# Antibody Fv substitutions at the surface of NsrR

The target is the HTH-type transcriptional repressor NsrR from Eubacteriales.

Target sequence (residues without a prefix): MQLQTTTDYGIRIMCCLYDKDELITAPELSEQLGIPYPYLNKVLGQLRQAGLIEVVRGRFGGYRIMAGAEGITLYDIIKTMEGEIWVNPCLHKDGICTRNAIDICPVHKILESAQKQLIHSLAGVSLSEIADGNRKPLEGN

Starting Fv (heavy chain H:, light chain L:, each numbered sequentially): VH: EVKLLESGPGLVAPSESLSITCTISGFSLTFARISWIRQPPGKGLEWLGVIRSLNRKDFNSLFKSRLSITRDNSKSQVFLEMDSLQTDDTAMYYCAKIRGERGMEYWGQGTSVTVSS VL: EIVMTQSPKFMSTSIGDRVNITCKATQNVEDFVTWYQQKPGQSPQALIFLATKRHTGVPARFTGSGSGTDFTLTINNVKSEDLADYFCLQFYNDSDTFGSGTKLEIK

Predicted complex (target, then binder):
């Protein structure tokens, strides 16, 4: 599994908006994060539609994280950008395996278990943990 | 805690220039929007201008030809400069932090400037 | 330029009264109006944003109403600590404009 470039952009945007009191405009995000403007607008639209960010209208408007952002996980951002996560095509709801093969295939069951563990790990990482790791030096404790 | 503090010359002679520094703390200037406002003694508030990111500025048209607003993000400072002062430029000068649709939510204490020979 | 015509210029009232302060804009500013309170010897403090919404910590007796060109700040049940100058501000276009102010005196 390889994450799209737009998924990386989504993570960068969420980290940039985290713990900011200011409203940040699309041009400001593009300049600060080095994200090309057409991709930036697309990603902002996806994050907004998912309820992770909001736009404030007016002369001094811009984007901010929705209230309760401390509960947003890395999985929430990745799912917003990628949709359902699967490690093998046969785990996709439109996958190439038949239902009969899925029920009895031991490789399918092993991959399903691995996928559940991956999702669990990603859902265990909060936005605050990502932002703190990017900004704070480790204390060595 | 968000704080702004104005520092200016106090007394300025007519026809000279004014330079006021707004020193901020508790936030980064990177995306901040800082307005300048003045208040002549016993009178109302006058908006002078605003500085934003990406070198964007707006000025009150009545003062635009005499005003300059600049910033130094590394020093956490915003600067107001005004040329060709006259006695009616005597006022309390404020800087304020804009918080989007909430307007000027955080104000400095102001600095008094008197223009007199 | 958008002019904000504020009235009254001066008002004397008693504790417990209701006070209305109005601002009229020379053109439609939607709801991009903020109200400020300036107590004697202090910097202005924000009361109301987007014409009707109270800032954090502002008592419920302060209410804003209006949109477009006509705006009102209402102070219900006036208290002695409400002695201040009050200003509206429009921030609709690239040039902010304050109203001329209203001095509220408490008898």
């Amino acid at each position: 599994m390889q994450l799209q470039t737009t998924t990386d952009y989504g993570i960068r945007i969420m980290c940039c908006l985290y713990d900011k009191d200011e409203l940040i405009t699309a041009p400001e995000l593009s300049e600060q994060l080095g994200i090309p403007y057409p991709y930036l607008n697309k990603v902002l639209g996806q994050l907004r539609q998912a309820g992770l960010i909001e736009v404030v209208r007016g002369r001094f408007g811009g984007y901010r994280i929705m209230a309760g952002a401390e509960g947003i996980t890395l999985y929430d951002i990745i799912k917003t950008m990628e949709g359902e996560i699967w490690v093998n095509p046969c785990l996709h709801k439109d996958g190439i395996c038949t239902r009969n093969a899925i029920d009895i295939c031991p490789v399918h069951k092993i991959l399903e278990s691995a996928q559940k563990q991956l999702i669990h790990s990603l859902a265990g990482v909060s936005l605050s943990e990502i932002a703190d790791g990017n900004r704070k030096p480790l204390e060595g404790n | 805690e968000v704080k702004l503090l104005e520092s200016g010359p106090g007394l300025v002679a007519p026809s000279e220039s004014l330079s006021i520094t707004c020193t901020i703390s508790g936030f980064s200037l990177t995306f901040a929007r800082i307005s300048w406002i003045r208040q002549p003694p016993g009178k109302g508030l006058e908006w002078l201008g605003v500085i934003r990111s990406l070198n964007r500025k707006d000025f009150n048209s009545l003062f635009k030809s005499r005003l300059s607003i600049t910033r130094d993000n590394s020093k956490s400072q915003v600067f107001l400069e005004m040329d060709s002062l006259q006695t009616d430029d005597t006022a309390m000068y404020y800087c304020a932090k804009i918080r989007g649709e909430r307007g000027m939510e955080y104000w400095g204490q102001g600095t008094s400037v008197t223009v007199s020979s | 330029e958008i002019v904000m015509t504020q009235s009254p210029k001066f008002m004397s009232t008693s504790i417990g009264d209701r006070v209305n302060i109005t601002c009229k804009a020379t053109q439609n500013v939607e709801d991009f109006v903020t109200w400020y309170q300036q107590k004697p010897g202090q910097s202005p403090q924000a009361l109301i944003f987007l014409a009707t919404k109270r800032h954090t910590g502002v008592p419920a007796r302060f209410t804003g109403s209006g949109s477009g060109t006509d705006f009102t700040l209402t102070i219900n049940n006036v208290k002695s600590e409400d002695l201040a100058d009050y200003f509206c501000l429009q921030f609709y276009n690239d040039s902010d404009t304050f109203g001329s102010g209203t001095k509220l005196e408490i008898k």

All structures and changes in binding described here are computational predictions, not experimental observations.

## 1. H:R33S and H:S53H

The first step pairs H:R33S in CDR-H1 with H:S53H in CDR-H2. H:R33 hydrogen-bonds to the backbone of L23, F60 and G61, lies against F60 and forms a salt bridge with E28. H:S53 touches E28 and hydrogen-bonds to it.

The pair ranks far worse than the starting design, which remains the incumbent. The variant cannot be placed reliably on the target. Serine is probably too short to replace arginine's network, and histidine may crowd E28, but their effects cannot be separated.

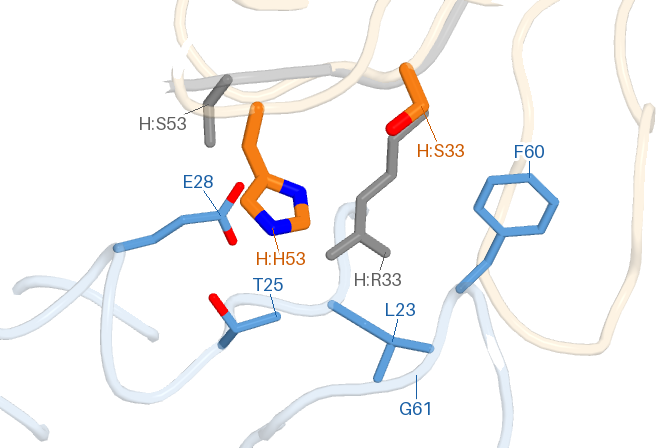
H:R33S and H:S53H overlaid on the incumbent's pose, with old side chains gray, new ones orange, and target residues L23, T25, E28, F60 and G61 blue. The close-ups each come from a single predicted structure, whose polar contacts are dashed; the text counts only contacts that most of the models share.

## 2. H:E105L

H:E105L replaces a CDR-H3 glutamate that has no lasting contact with the target.

Predicted affinity decreases sharply, and the substitution is dropped. No dependable binding geometry emerges for the variant, and the contacts do not explain the loss.

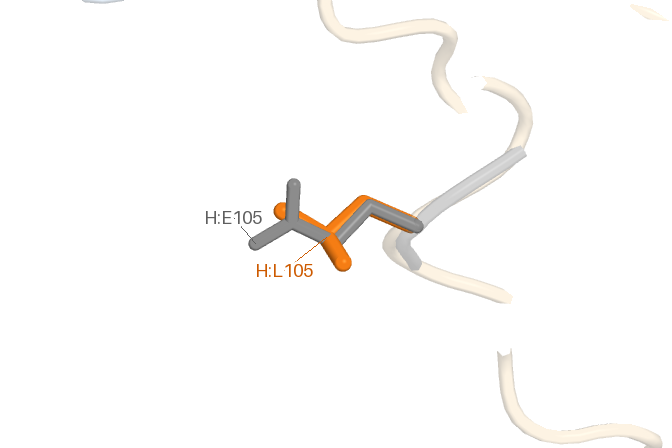
H:E105L overlaid on the incumbent's pose, with no target residue close enough to draw.

## 3. H:S53G

H:S53G removes the side chain of the serine that rests against, and hydrogen-bonds to, the helical residue E28.

The substitution is predicted to strengthen binding and enters the incumbent. H:G53 hydrogen-bonds to E28 through its backbone, while neighboring H:R52 loses its packing against F60. The hydroxyl thus appears dispensable, and glycine's small size or conformational freedom may let the loop meet the helix more comfortably.

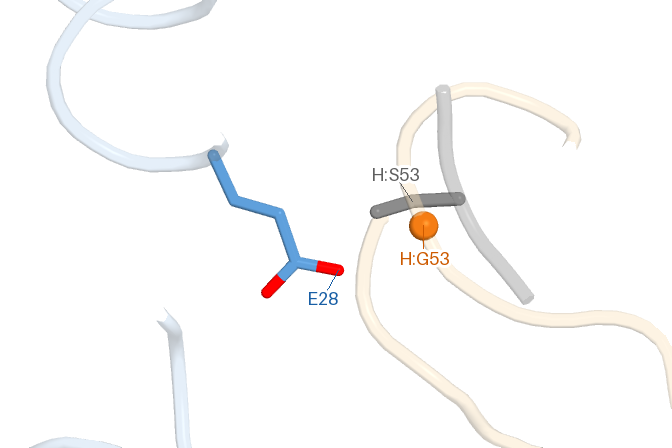
H:S53G beside target residue E28.

## 4. H:D58Q and H:E101D

H:D58Q neutralizes a CDR-H2 aspartate that forms a salt bridge with R59. H:E101D shortens a CDR-H3 glutamate that reaches the target's strands, touching V56 and pairing with R64.

The ranking is essentially unchanged, so the incumbent stays. H:Q58 hydrogen-bonds to R59, and H:D101 keeps V56 but gives up the bridge to R64. Elsewhere, H:R52 regains F60, H:F31 loses its packing against C16 and E22, and the bridge from H:R99 to D21 disappears. Either the gains offset the losses or the lost contacts contribute little.

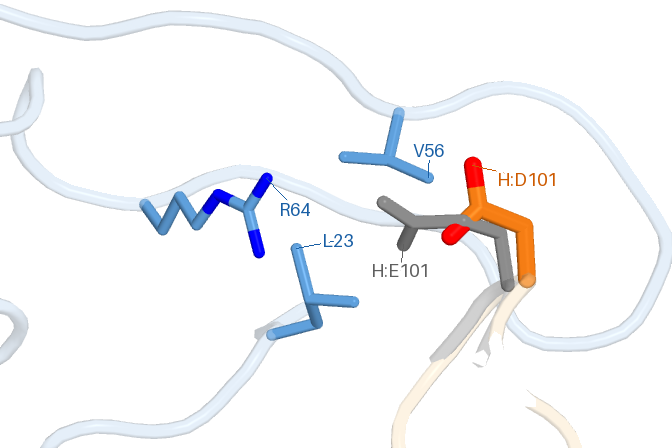
H:E101D with target residues L23, V56 and R64.

## 5. H:L54Y and H:E101D

H:L54Y enlarges a CDR-H2 leucine that lies across P27, E28 and E31 on a target helix. It comes with H:E101D, again shortening the partner of V56 and R64.

The calculation strongly disfavors the combination, which is discarded. Its placement is too uncertain to assign contacts. Because H:E101D is tolerated in step 4, suspicion falls on tyrosine, whose rigid ring may fit the helix poorly, although it is not tested alone.

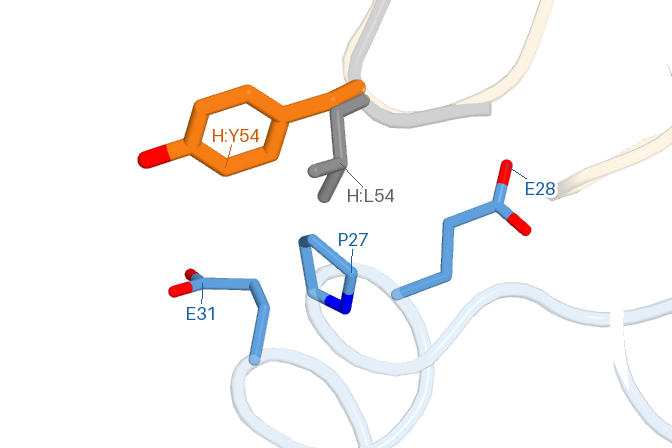
H:L54Y overlaid on the incumbent's pose near target residues P27, E28 and E31.

## 6. H:I98W

In CDR-H3, H:I98 makes a nonpolar contact with F60, an aromatic residue in a target loop. H:I98W puts a much larger side chain there.

This is expected to hurt considerably, and isoleucine stays. The calculation finds no convincing bound arrangement. A plausible reading is that the space beside F60 suits a branched aliphatic group and cannot accommodate an indole.

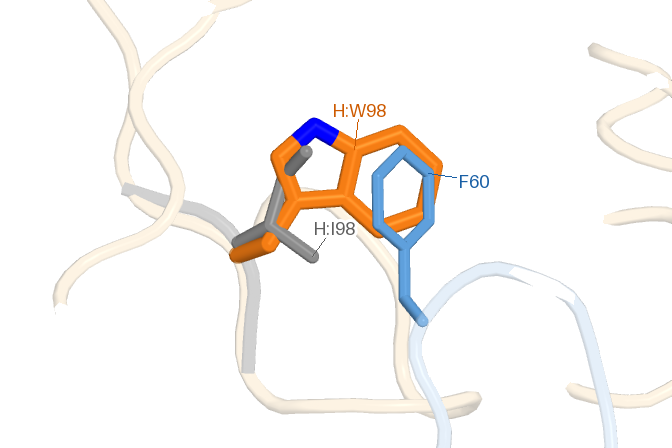
H:I98W overlaid on the incumbent's pose beside target residue F60.

## 7. H:V50L and L:F91D

H:V50L lengthens a CDR-H2 valine that only grazes R59 and F60 in the incumbent. L:F91D replaces a CDR-L3 phenylalanine that rests against F60.

Predicted affinity increases, and both substitutions join H:S53G in the incumbent. H:L50 now packs against F60, and L:D91 maintains contact with that residue despite being smaller and charged. Leucine's extra reach may fill a gap, while aspartate may suit a loop carrying R57 and R59, though it forms no salt bridge. Neither substitution can be credited alone.

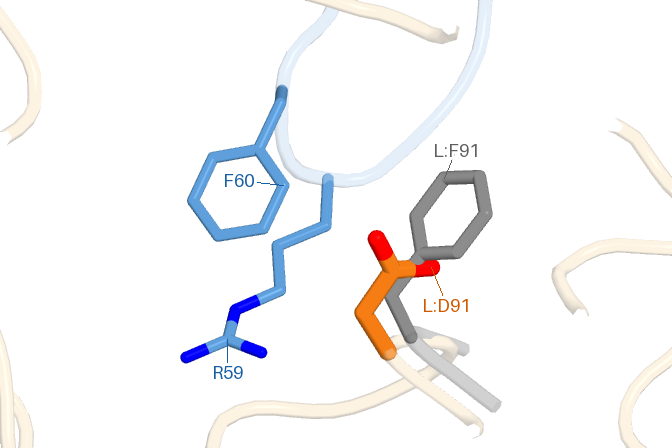
L:F91D with target residues R59 and F60.

## 8. H:S28Q and H:L54D

H:S28Q extends a CDR-H1 serine that brushes E22. H:L54D puts a carboxylate in place of the leucine covering P27, E28 and E31.

The variant ranks much worse and is set aside. H:Q28 makes only glancing contact with K20 and E22. H:D54 loses the leucine's packing and sits near the negative charge of E28, while H:R52 regains F60. Repulsion and lost packing at the helix are the likeliest causes. Together with step 5, this suggests a preference for a medium-sized nonpolar residue, though each step includes a second substitution.

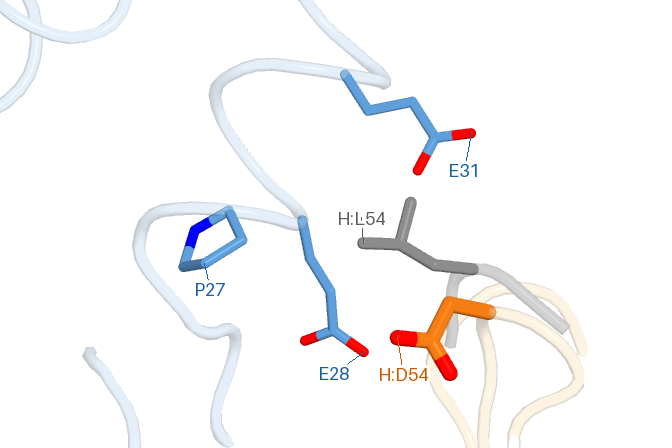
H:L54D with target residues P27, E28 and E31.

## 9. H:K97D

H:K97 in CDR-H3 forms salt bridges with D21 and E22 and also lies against E22. H:K97D shortens the side chain and reverses its charge.

The reversal is predicted to weaken binding, so lysine is retained. H:D97 has no salt bridge to the target and sits close to E22. Attraction to this acidic loop has probably given way to repulsion.

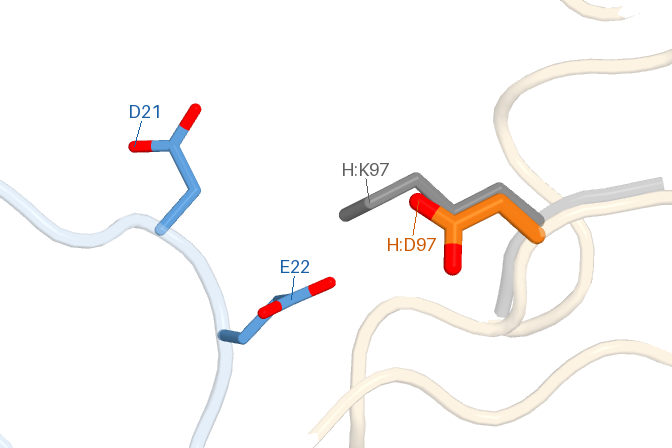
H:K97D with target residues D21 and E22.

## 10. H:E105L

H:E105L returns, now on an incumbent carrying H:V50L, H:S53G and L:F91D. The glutamate still has no persistent partner on the target.

Predicted affinity holds about level, and the substitution is not adopted. Leucine likewise makes no stable contact. Elsewhere, H:R99 gains a hydrogen bond to the backbone of D21, and H:F31 loses C16. These shifts do not explain the contrast with step 2, but the comparison shows that a substitution's computed effect can depend on the surrounding sequence.

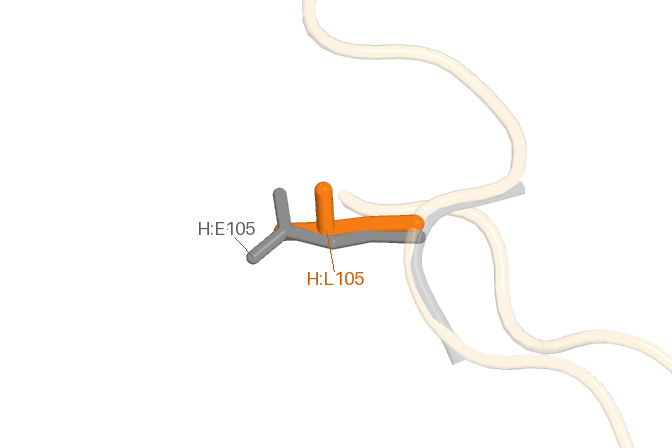
H:E105L, with no target residue near enough to be shown.

## 11. L:N93D and L:D94Q

L:N93D and L:D94Q together move a negative charge one position along CDR-L3. Both original residues hydrogen-bond to R59 through their own backbones.

The calculation has no clear preference, and the incumbent stands. L:D93 and L:Q94 preserve those bonds, probably because main-chain groups remain available when the side chains change.

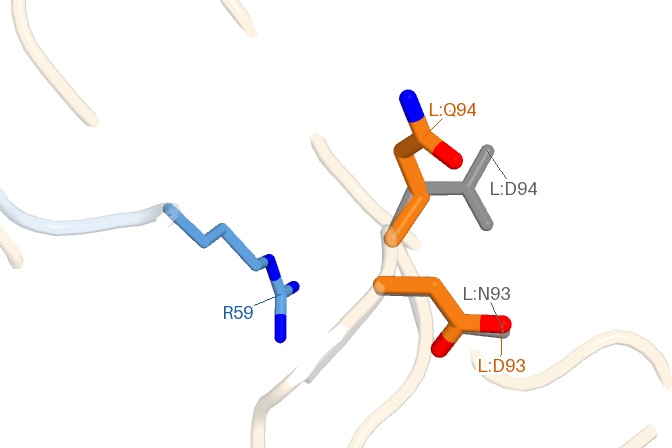
L:N93D and L:D94Q beside target residue R59.

## 12. H:G100W

H:G100 in CDR-H3 makes only marginal contact with L23 and F60. H:G100W exchanges the smallest residue for the largest.

Binding is predicted to weaken greatly, and glycine is kept. H:W100 packs against L23 and hydrogen-bonds to the backbone of D21, but adjacent H:E101 loses both V56 and R64. The bulk, or the loss of glycine's flexibility, may reshape the loop at a cost that the new contacts cannot repay.

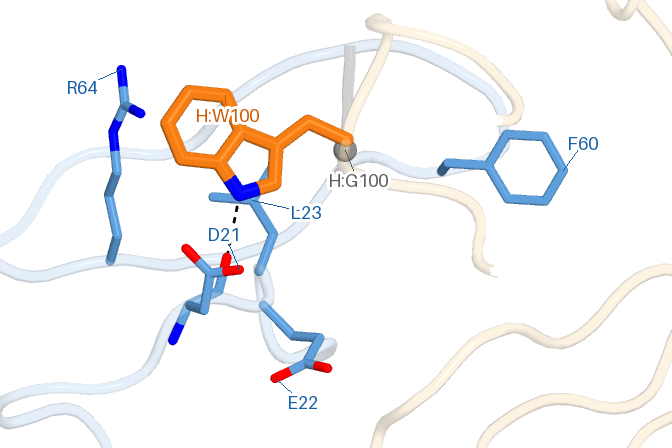
H:G100W among target residues D21, E22, L23, F60 and R64.

## 13. H:R99K

H:R99K swaps one basic side chain for another at a CDR-H3 position that forms a salt bridge with D21.

The exchange is expected neither to help nor to hurt appreciably, so arginine remains. H:K99 makes the same bridge, suggesting that an ammonium group serves about as well as a guanidinium here.

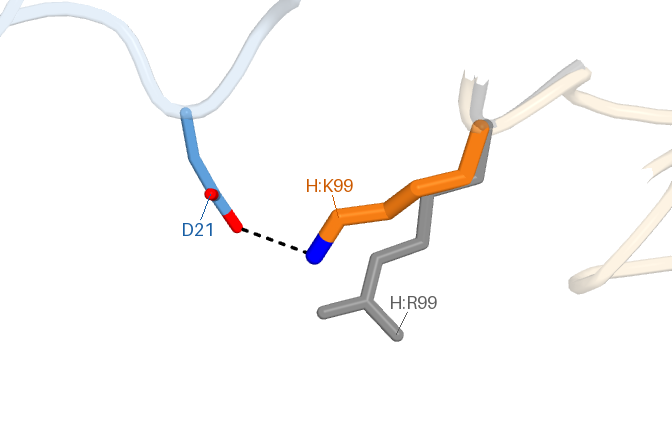
H:R99K beside target residue D21.

## 14. L:N93G

L:N93G strips the side chain from the asparagine whose backbone hydrogen-bonds to R59.

The variant ranks alongside the incumbent and does not replace it. L:G93 retains the bond, supporting the inference from step 11 that the main chain does the work at this position.

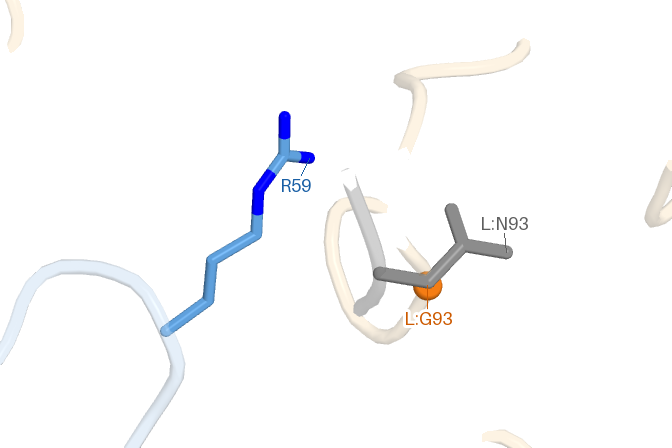
L:N93G beside target residue R59.

## 15. H:I98N and H:E101W

H:I98N puts a polar amide where isoleucine meets F60. H:E101W replaces the glutamate that touches V56 and pairs with R64.

Predicted affinity decreases steeply, and neither substitution is kept. H:N98 scarcely reaches F60, while H:W101 leaves the strands to lie against G58, R59 and F60. The backbone bond from L:D94 to R59 is also lost. Poorer aliphatic packing at F60 and an indole intruding on its loop may both contribute.

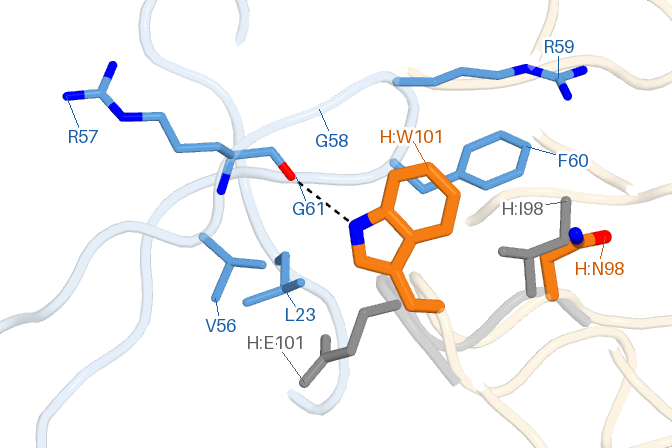
H:I98N and H:E101W with target residues L23, V56, R57, G58, R59, F60 and G61.

## The resulting design

The best design is the incumbent from step 7, carrying H:V50L, H:S53G and L:F91D. It ranks far better than the starting Fv, and its interface is predicted with moderate confidence.

Final sequence: VH: EVKLLESGPGLVAPSESLSITCTISGFSLTFARISWIRQPPGKGLEWLGLIRGLNRKDFNSLFKSRLSITRDNSKSQVFLEMDSLQTDDTAMYYCAKIRGERGMEYWGQGTSVTVSS VL: EIVMTQSPKFMSTSIGDRVNITCKATQNVEDFVTWYQQKPGQSPQALIFLATKRHTGVPARFTGSGSGTDFTLTINNVKSEDLADYFCLQDYNDSDTFGSGTKLEIK

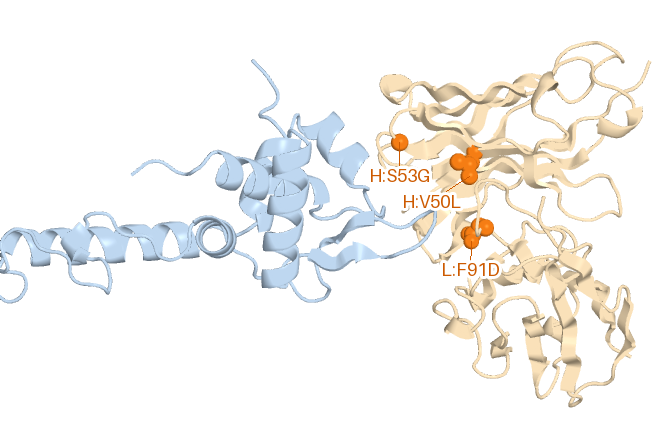
The whole final complex, with the target pale blue, the binder pale orange and the side chains that differ from the start as orange spheres.

## What NsrR wants from a binder

The predictions favor a close fit around F60, provided by aliphatic H:L50 and H:I98 together with L:D91 and H:R33, an arginine that also hydrogen-bonds to the target backbone. On the helical surface, they favor glycine at H:53 and a medium-sized nonpolar residue at H:54, with aromatic H:F31 packing nearby.

The favored design also complements the target's charges. Basic H:K97 and H:R99 face the acidic loop at D21 and E22, and lysine serves about equally at H:99. Acidic L:E30 and L:D31 meet R57, H:D58 and L:D96 meet R59, and H:E101 meets R64. Of these acidic residues, the light-chain ones are untested, and the heavy-chain pair tolerates a joint conservative change. L:93 and L:94 bond through their backbones and accept the side chains tried.

The calculation disfavors negative charge at H:97 and tryptophan at H:98 or H:100. Paired substitutions suggest, less certainly, avoiding serine at H:33, histidine at H:53, tyrosine or aspartate at H:54, asparagine at H:98 and tryptophan at H:101. Overall, the predictions favor modest adjustments of fit that preserve charge complementarity over added aromatic bulk.